The target surface covered by this nanobody mixes greasy and aromatic side chains with a few charged ones, drawn from helices, strands and loops. It belongs to an aminoglycoside phosphotransferase domain-containing protein from leotiomyceta, a large group of fungi. Every structure and effect described here is computed by a model; none has been measured at the bench.

Target sequence: MDHLPGDNYIYIRGSLAASLPCQLATVKSLARFFAQSWLNARPIDPAQVSTTVNECVAMFHHLSNDLPSRFKSHATQLQGILPMLRSGEHPVVLTHGDLNEMNILVDHASGKITGVVDWAEASFQPFGFTLYALDNALGSMGPDGWEYFDNADYLRNEFWSTFSRLVGGLSKPVMESIRLARVAGLLIRYGTNYNKDFRGMIGVRDSSDASLRYLDALLSD

Starting nanobody: QVQLQESGGGLVQPGGSLRLSCAASGSISSFVFMGWYRQAPGKQRELVAAILSDGSTKYADSVKGRFTISRDNAKNTVYLQMNSLKPEDTAVYYCTAMSPGDPVPYWGQGTQVTVSS

Co-folded model of the target and the binder:
């Protein structure tokens, strides 16, 4: 039986970072993955969109009330996603649910993403809740804190340029809604407890949890 | 809260051997992986070896056949046997571990390995 080709990104990220062509292939492949998700959003059942919106209302309320105070202003901004979801301008998509560096397979020679594994947490969510995967392609958390790769700004621009071209361009309101969805994904992933058997938030992390260092680093834009 | 304690680094001549140890305390019931990364001055931190929860192993190409990772589950300790050491292996070696319920890997403080004639 053939396995998906490639190695888990977490294992080879450092060697890929020594090669700008490989890093570029990774972020462009990631842009294609997200573009496929965006383009495959329709047709979503209106009842499913309504369910997703109601879940987001509850989730954003929980985040804004219970996160450490330094993150609460980010949480209150998430309300801006809701009108865009209702209008359909911001799509509800099948999301992986745990798009971390262990679950992304990359060809070591080229840097191209060859597969995404472990869909056990997949669900329909607003596009962009897994965009922390882009952040983890632009840097990593080490023992001394978050460190961006030297080429991070260039790679970020190449991701968004590629994504925008593939989906047919993005308006400013849609881009802002996607930015808010990335913030939501960060707050959920690094600000709440993760549990593979639980698909919603199970509680907020206390202020001493090391995962909040990701929020401190990545929410500063 | 997991703490990682490395030991076993030092100075060794080319062709020599060292054995690194990393003990995890404040332990949890499982991990996604435990392993070793290294960073030489001016270079990116890179994977050396990892052992996954199912017992499978990963190695950087530059160390395959020379380094062996193993673990003692009873002690929550991972070992890196480094044989046939080369000057290119000179780096700070960091122990790391990742838990299924935590998106943030844990890091040790690092141990220096120097391969020099």
């Amino acid at each position: 039986m053939d396995h998906l080709p490639g190695d888990n990104y977490i294992y080879i990220r450092g060697s890929l970072a020594a090669s700008l062509p490989c890093q570029l292939a990774t972020v462009k492949s990631l842009a294609r993955f997200f573009a496929q998700s965006w383009l495959n959003a329709r047709p979503i059942d209106p009842a499913q969109v309504s369910t997703t919106v109601n879940e987001c209302v509850a989730m954003f309320h929980h985040l804004s009330n219970d996160l450490p105070s330094r993150f609460k202003s980010h949480a209150t901004q998430l309300q801006g996603i809701l009108p865009m979801l209702r209008s359909g301008e911001h799509p509800v998509v099948l999301t992986h649910g745990d798009l971390n560096e262990m679950n992304i397979l990359v060809d070591h020679a080229s840097g191209k993403i060859t597969g995404v594994v472990d869909w056990a947490e997949a669900s329909f969510q607003p596009f962009g809740f897994t965009l922390y995967a882009l952040d983890n392609a632009l840097g990593s958390m080490g023992p001394d804190g978050w460190e961006y790769f030297d080429n991070a700004d260039y790679l970020r621009n190449e991701f968004w340029s590629t994504f925008s071209r593939l989906v047919g361009g993005l308006s400013k309101p849609v881009m802002e809604s996607i930015r808010l969805a990335r913030v939501a994904g960060l707050l959920i992933r690094y600000g709440t407890n993760y549990n593979k058997d639980f698909r919603g938030m199970i509680g907020v992390r206390d202020s001493s949890d090391a995962s909040l260092r990701y929020l401190d680093a990545l929410l500063s834009d | 809260q997991v703490q990682l304690q490395e030991s076993g680094g030092g100075l060794v001549q080319p062709g020599g051997s060292l054995r690194l140890s990393c003990a995890a305390s404040g332990s949890i019931s499982s991990f996604v992986f435990m392993g070793w990364y290294r960073q030489a001055p001016g270079k990116q931190r890179e994977l050396v070896a990892a052992i996954l929860s199912d017992g499978s192993t990963k190695y950087a190409d530059s160390v395959k056949g020379r380094f062996t990772i193993s673990r003692d589950n009873a002690k929550n300790t991972v070992y890196l046997q480094m044989n046939s050491l080369k000057p290119e292996d000179t780096a700070v070696y960091y122990c790391t571990a990742m838990s299924p319920g935590d998106p943030v890997p844990y890091w040790g403080q690092g141990t220096q390995v120097t391969v020099s004639s």

Residues are numbered sequentially along each chain as shown. In the starting model, the binder's Phe33 (CDR1) rests on target Ile10 and Met102, while Leu47, Ala50 and Lys58 gather around target Tyr11. In CDR3, Pro103 lies against target Arg189, Tyr190 and Arg205, and Val104 against Ser211 and Tyr214. Framework residues Arg45, Tyr94 and Trp107 meet target Pro143. This starting design is the first reference; a variant replaces it only if predicted to be better.

With respect to the target, is the Phe33→Leu/Asp102→Gly/Pro103→Asp variant predicted to be an improvement on the reference?

Result: No, a predicted step backward, of plain size; the reference stays. In the reference, Phe33 covers target Ile10 and Met102, Pro103 sits on Arg189, Tyr190 and Arg205, and Asp102 only grazes Ser211. The model finds no reliable placement for the variant, so its new contacts can't be read. Losing the Phe33 ring may contribute, but the three swaps can't be separated.

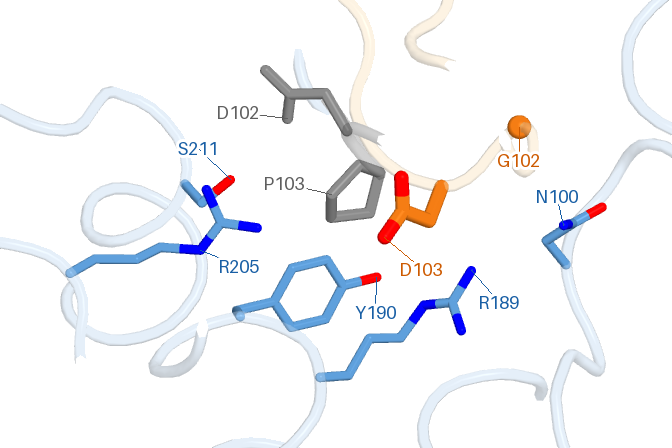
Pro103→Asp and Asp102→Gly, with the old side chains in gray, the new ones in orange and target residues, including Arg189, Tyr190 and Arg205, in blue. Here and below, any dashes link polar atoms that lie close in one sampled model; the text follows the consensus of the predictions, so the two can differ.

Should Ala50→Met/Leu52→Ile/Pro103→Phe go into the affinity-maturation round?

Result: No; it is predicted to undermine binding, again plainly, and the reference stays. Ala50 and Leu52, both in CDR2, lie near target Tyr11, the first in firm contact and the second only lightly. Pro103 is the CDR3 residue on Arg189, Tyr190 and Arg205. The variant's pose is too uncertain to show what the larger Met and Phe side chains do, and no single swap can be blamed.

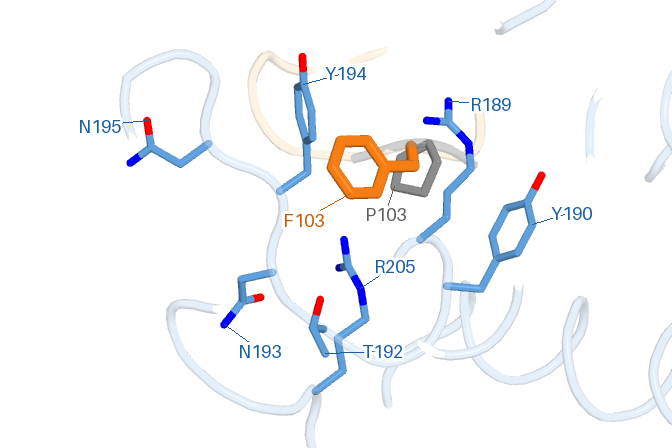
Pro103→Phe, laid onto the earlier design's pose, near target Arg189, Tyr190 and Arg205.

If the reference acquires Pro105→Phe, which direction would binding move?

Result: Upward, most likely, and by a large predicted margin; this variant becomes the new reference. Pro105, in CDR3, only brushes target Tyr214. Phe105 lies against target Ile10, and its backbone forms a hydrogen bond with Tyr214. Elsewhere, the binder's Arg45 gains a salt bridge with target Glu147. Since this swap is alone, the predicted gain belongs to it, and a plausible reason is the greasy surface that the aromatic ring offers Ile10.

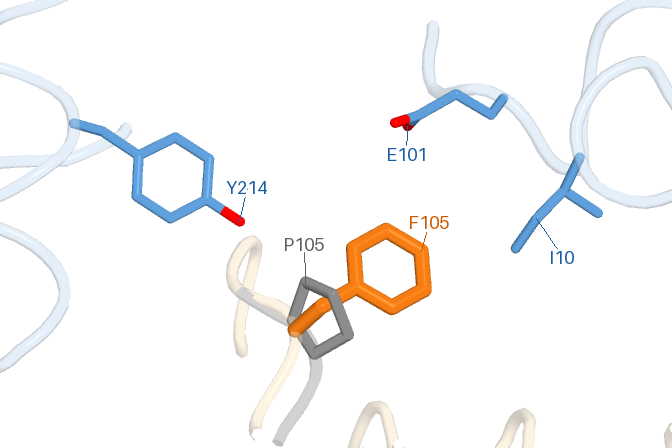
Pro105→Phe, beside target Ile10, Glu101 and Tyr214.

Is the Val32→Tyr/Met98→Phe/Pro103→Trp variant predicted to improve on the reference?

Result: No, a large predicted step backward; the reference stays. Tyr32 (CDR1) keeps Val32's contact with target Met102, and Phe98 (CDR3) gains contact with Ile10 and Met102, which Met98 barely reached. Trp103, however, leaves target Tyr190 for Asp98 and Asn100 while keeping Arg189, and the binder's Phe33 loses Tyr11. Added aromatic bulk may disturb the neighboring fit, though the swaps aren't isolated.

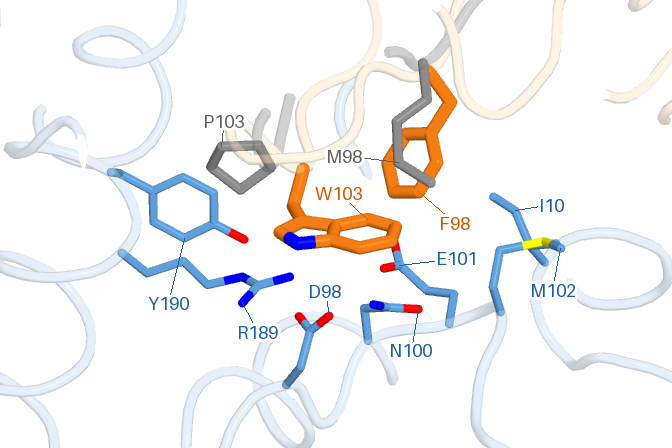
Pro103→Trp and Met98→Phe, among target residues including Ile10, Met102, Arg189 and Tyr190.

Should Phe33→Leu, on its own, go into the affinity-maturation round?

Result: No; it is predicted to undermine binding badly, and the reference stays. In the current reference, Phe33 in CDR1 packs against target Ile10 and Tyr11. Leu33 touches Tyr11 and Met102 only faintly and loses Ile10. The binder's Lys58 picks up a salt bridge with target Asp7, but that doesn't rescue the prediction. Leu is greasy too, so the likely shortfall is its smaller, non-aromatic side chain.

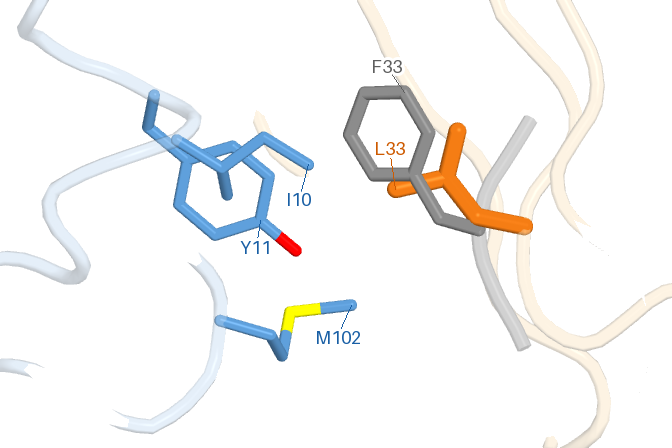
Phe33→Leu, near target Ile10, Tyr11 and Met102.

Suppose the reference acquires Ser29→Gly/Lys58→Tyr/Pro100→Ala. Which way would binding move?

Result: Upward, most likely, by a plain predicted margin; all three swaps are carried into the new reference. Residues 29 (CDR1) and 100 (CDR3) have no lasting target contact before or after. At position 58 in CDR2, Lys packs on target Tyr11; Tyr58 does the same and adds a side-chain hydrogen bond to Tyr11's backbone. That bond may help, although the swaps arrive together. Tyr106 also gains target Ala210, while Phe33 loses Tyr11 and Tyr37 loses its hydrogen bond to the backbone of Ile10.

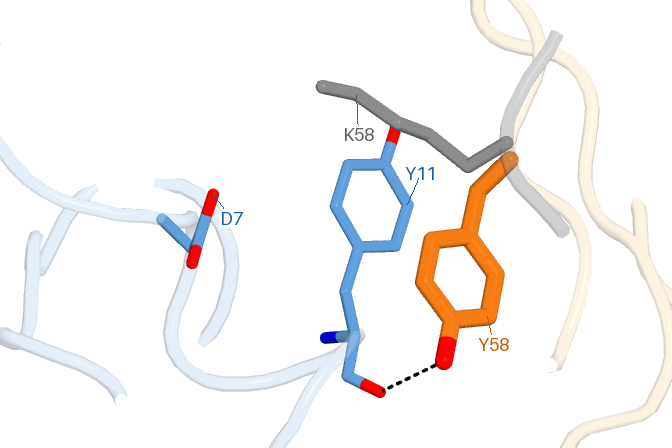
Lys58→Tyr, beside target Asp7 and Tyr11.

With respect to the target, is the Asp54→Gly/Met98→Lys/Asp102→Thr variant predicted to be an improvement on the reference?

Result: No, roughly equal by prediction; the reference stays. Residue 54 (CDR2) has no steady contact either way. Lys98 skims target Asn100 and Met102, where Met98 skims Met102 alone. Asp102 has a salt bridge with target Arg205, which uncharged Thr102 can't form. Tyr58 also loses its hydrogen bond to Tyr11's backbone, while Phe105 gains Glu101 and Met102. These gains and losses may offset one another.

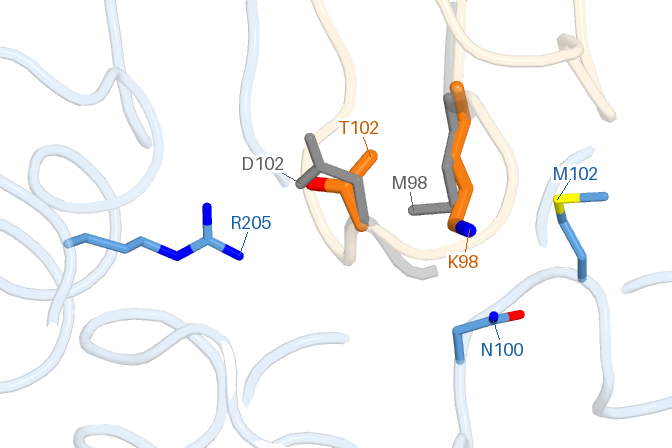
Met98→Lys and Asp102→Thr, near target Asn100, Met102 and Arg205.

Should Met98→Ala/Gly101→Val/Val104→Pro go into the affinity-maturation round?

Result: No; it is predicted to undermine binding severely, and the reference stays. All three positions are in CDR3. Val104 is the one with substantial contacts, against target Tyr190, Ser211 and Tyr214; Met98 and Gly101 merely graze Met102 and Tyr194. The variant yields no trustworthy pose. Proline's rigid ring may not suit the loop at 104, but the other two swaps could share the blame.

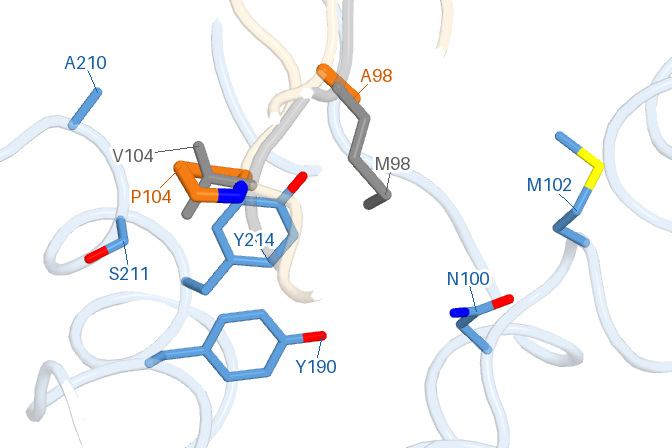
Val104→Pro and Met98→Ala, among target residues including Met102, Tyr190, Ser211 and Tyr214.

If the reference takes on Gly29→Ser/Asp54→Gly/Asp102→Thr, which direction would binding move?

Result: Downward, most likely, by a plain predicted margin; the reference stays. Positions 29 and 54 touch nothing steadily before or after. Thr102 again gives up the salt bridge with target Arg205, keeping only a faint touch, while Leu52 gains target Met102. The lost salt bridge is an incomplete explanation, because the earlier variant with Asp102→Thr is predicted to hold level.

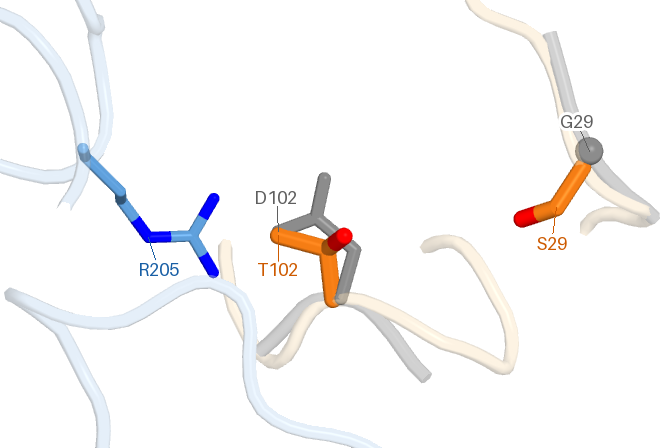
Asp102→Thr and Gly29→Ser, with target Arg205.

Is the Val32→Trp/Tyr58→Phe/Gly101→Lys variant predicted to improve on the reference?

Result: No, a plain predicted step backward; the reference stays. Trp32 still packs on target Met102, as Val32 does. Phe58 stays on Tyr11 but, having no hydroxyl, loses the side-chain hydrogen bond to its backbone. Lys101 touches Tyr194 lightly, as Gly101 does, and now also Arg205. Two positive charges meeting there may be unfavorable, though the contacts can't apportion the loss.

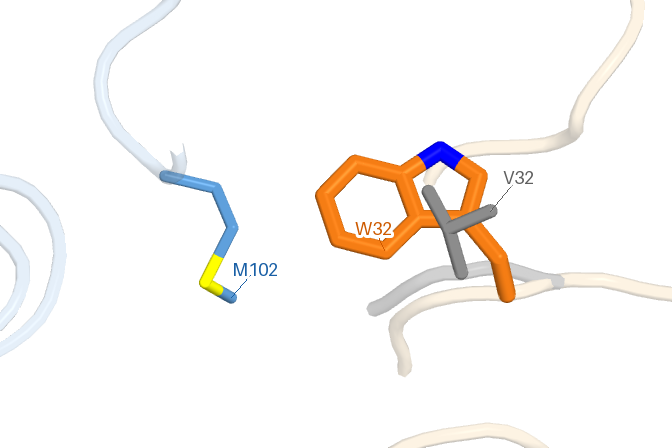
Val32→Trp, beside target Met102.

Should Val104→Leu/Phe105→Leu/Tyr106→Asp go into the affinity-maturation round?

Result: No; it is predicted to undermine binding by a large margin, and the reference stays. These three CDR3 neighbors all work in the reference: Val104 on target Tyr190, Ser211 and Tyr214; Phe105 on Ile10, with its backbone hydrogen-bonded to Tyr214; and Tyr106 on Ala210. The variant has no dependable pose. Placing a charged Asp where Tyr106 meets Ala210 may hurt, but the swaps remain entangled.

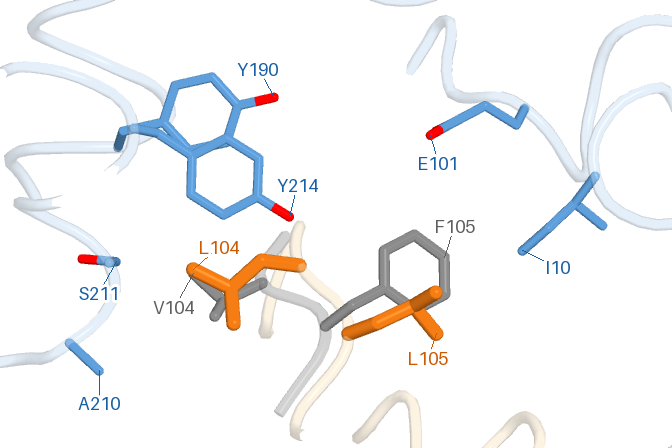
Val104→Leu and Phe105→Leu, among target residues including Ile10, Tyr190, Ser211 and Tyr214.

In a hypothetical where the reference acquires only Leu52→Ala, where would binding go?

Result: Probably nowhere; it is predicted to stay flat, and the reference stays. Leu52, in CDR2, packs on target Tyr11, whereas the much smaller Ala52 scarcely reaches it. Phe105 gains contact with target Glu101. Other residues, including Tyr58, still cover Tyr11, which may be why the model tolerates the trimmed side chain.

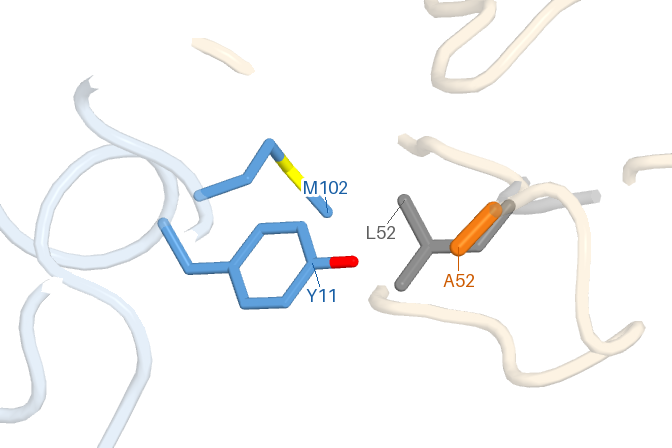
Leu52→Ala, near target Tyr11 and Met102.

With respect to the target, is the Val32→Leu/Val104→Asp/Phe105→Leu variant predicted to be an improvement on the reference?

Result: No, a large predicted step backward; the reference stays. The starting contacts are Val32 on target Met102, Val104 on Tyr190, Ser211 and Tyr214, and Phe105 on Ile10 with its backbone bond to Tyr214. The model can't place the variant with confidence. A charged Asp is a poor stand-in for greasy Val104, a likely but unisolated contributor.

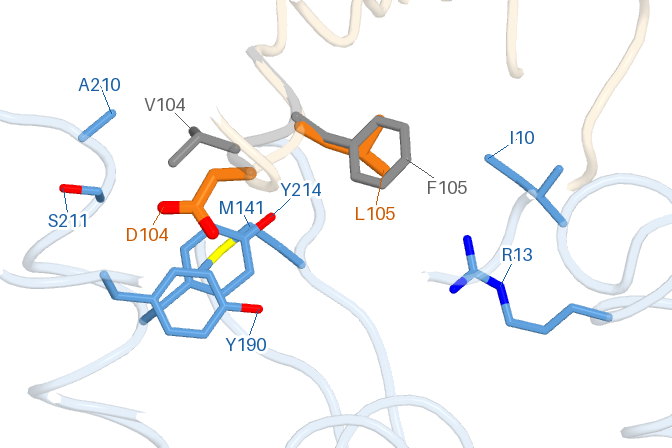
Val104→Asp and Phe105→Leu, laid onto the earlier design's pose, near target residues including Ile10, Tyr190, Ser211 and Tyr214.

Should Tyr58→Trp/Asp102→Ile/Val104→Gln go into the affinity-maturation round?

Result: No; it is predicted to undermine binding by a large margin, and the reference stays. Gln104 gains hydrogen bonds to the side chain and backbone of target Ser211 and keeps Tyr214, but loses Tyr190. Trp58 packs on Tyr11 without Tyr58's hydrogen bond, and Ile102 can't keep the salt bridge with Arg205. Pro103 also loses Tyr190, and Tyr106 loses Ala210. Ala50 gains Tyr11 and Met98 gains Met102. The new contacts evidently don't compensate in the model, and no one swap explains the drop.

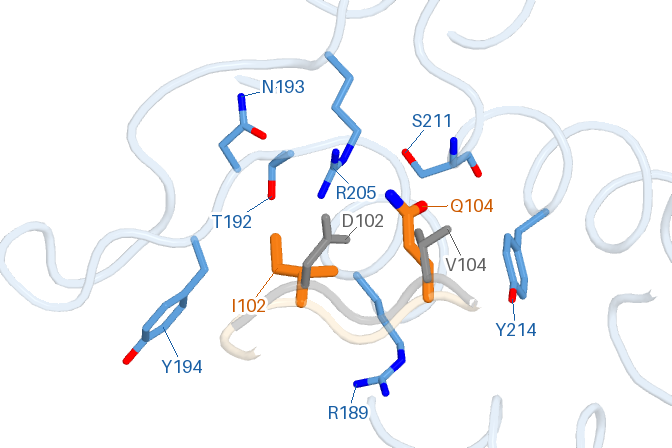
Val104→Gln and Asp102→Ile, among target residues including Arg189, Arg205, Ser211 and Tyr214.

If the reference acquires Met98→Lys/Ser99→Asp/Asp102→Thr, which direction would binding move?

Result: Upward, most likely, by a plain predicted margin; all three CDR3 swaps are carried into the new reference. Lys98 lightly touches target Asn100 and Met102, Asp99 has no steady contact, and Thr102 trades the Arg205 salt bridge for a faint touch. Compared with the earlier level variant, this one has Ser99→Asp in place of Asp54→Gly. Neither of those residues steadily touches the target, so the contacts leave the gain unexplained.

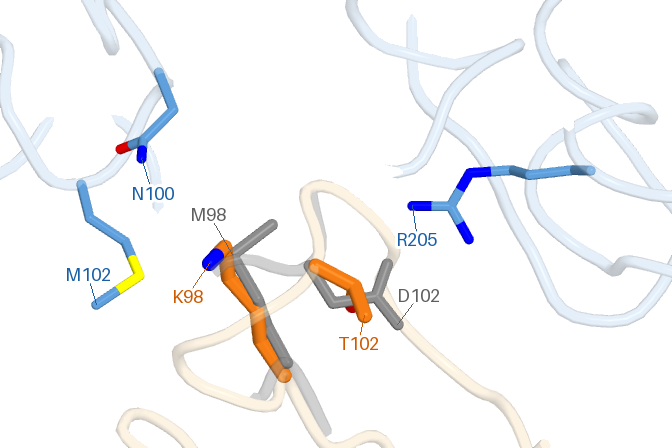
Met98→Lys and Asp102→Thr, near target Asn100, Met102 and Arg205.

That last variant is the overall best, predicted to be far better than the starting design.

Final nanobody: QVQLQESGGGLVQPGGSLRLSCAASGSIGSFVFMGWYRQAPGKQRELVAAILSDGSTYYADSVKGRFTISRDNAKNTVYLQMNSLKPEDTAVYYCTAKDAGTPVFYWGQGTQVTVSS

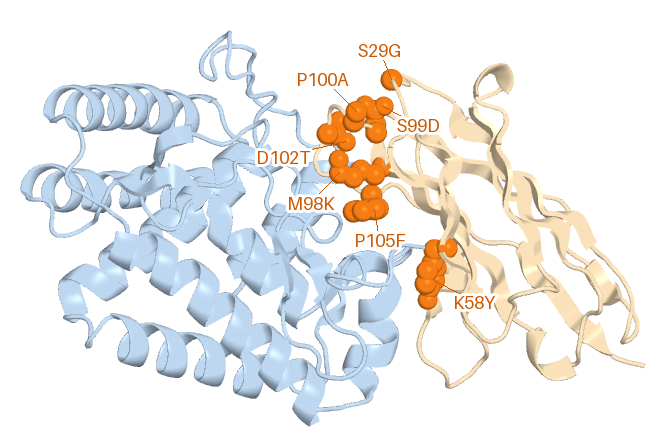
The whole final complex, with the target in pale blue, the binder in pale orange and the side chains that differ from the start as orange spheres.

What does this target want from a binder? The predictions most clearly favor aromatic rings at 33 and 105. Phe33 serves Ile10 and Met102, and Leu there alone is costly. Phe105 covers Ile10 and adds the backbone bond to Tyr214; its arrival alone brings a large predicted gain.

More tentatively, they favor Tyr58, which both packs on Tyr11 and hydrogen-bonds to its backbone, though it arrived in company. At 104, compact, greasy Val fits against Ala210, Ser211 and Tyr214; Pro, Leu, Asp and Gln all appear in strongly losing groups, never alone. Pro103, on Arg189 and Tyr190, likewise outlasts Asp, Phe and Trp in mixed variants. The framework helps too: Arg45 pairs with Glu147, and Tyr94 and Trp107 hold Pro143.

Some positions are more forgiving. Leu52 can shrink to Ala with little predicted change, and the Asp102 salt bridge is dispensable in the right company, since Thr102 occurs in losing, level and winning variants.

What the predictions advise against is trimming Phe33, and, with less certainty, putting a negative charge at 104 or 106 or disturbing several CDR3 contact residues at once. A new hydrogen bond or extra bulk is no guarantee of a gain if established contacts are lost.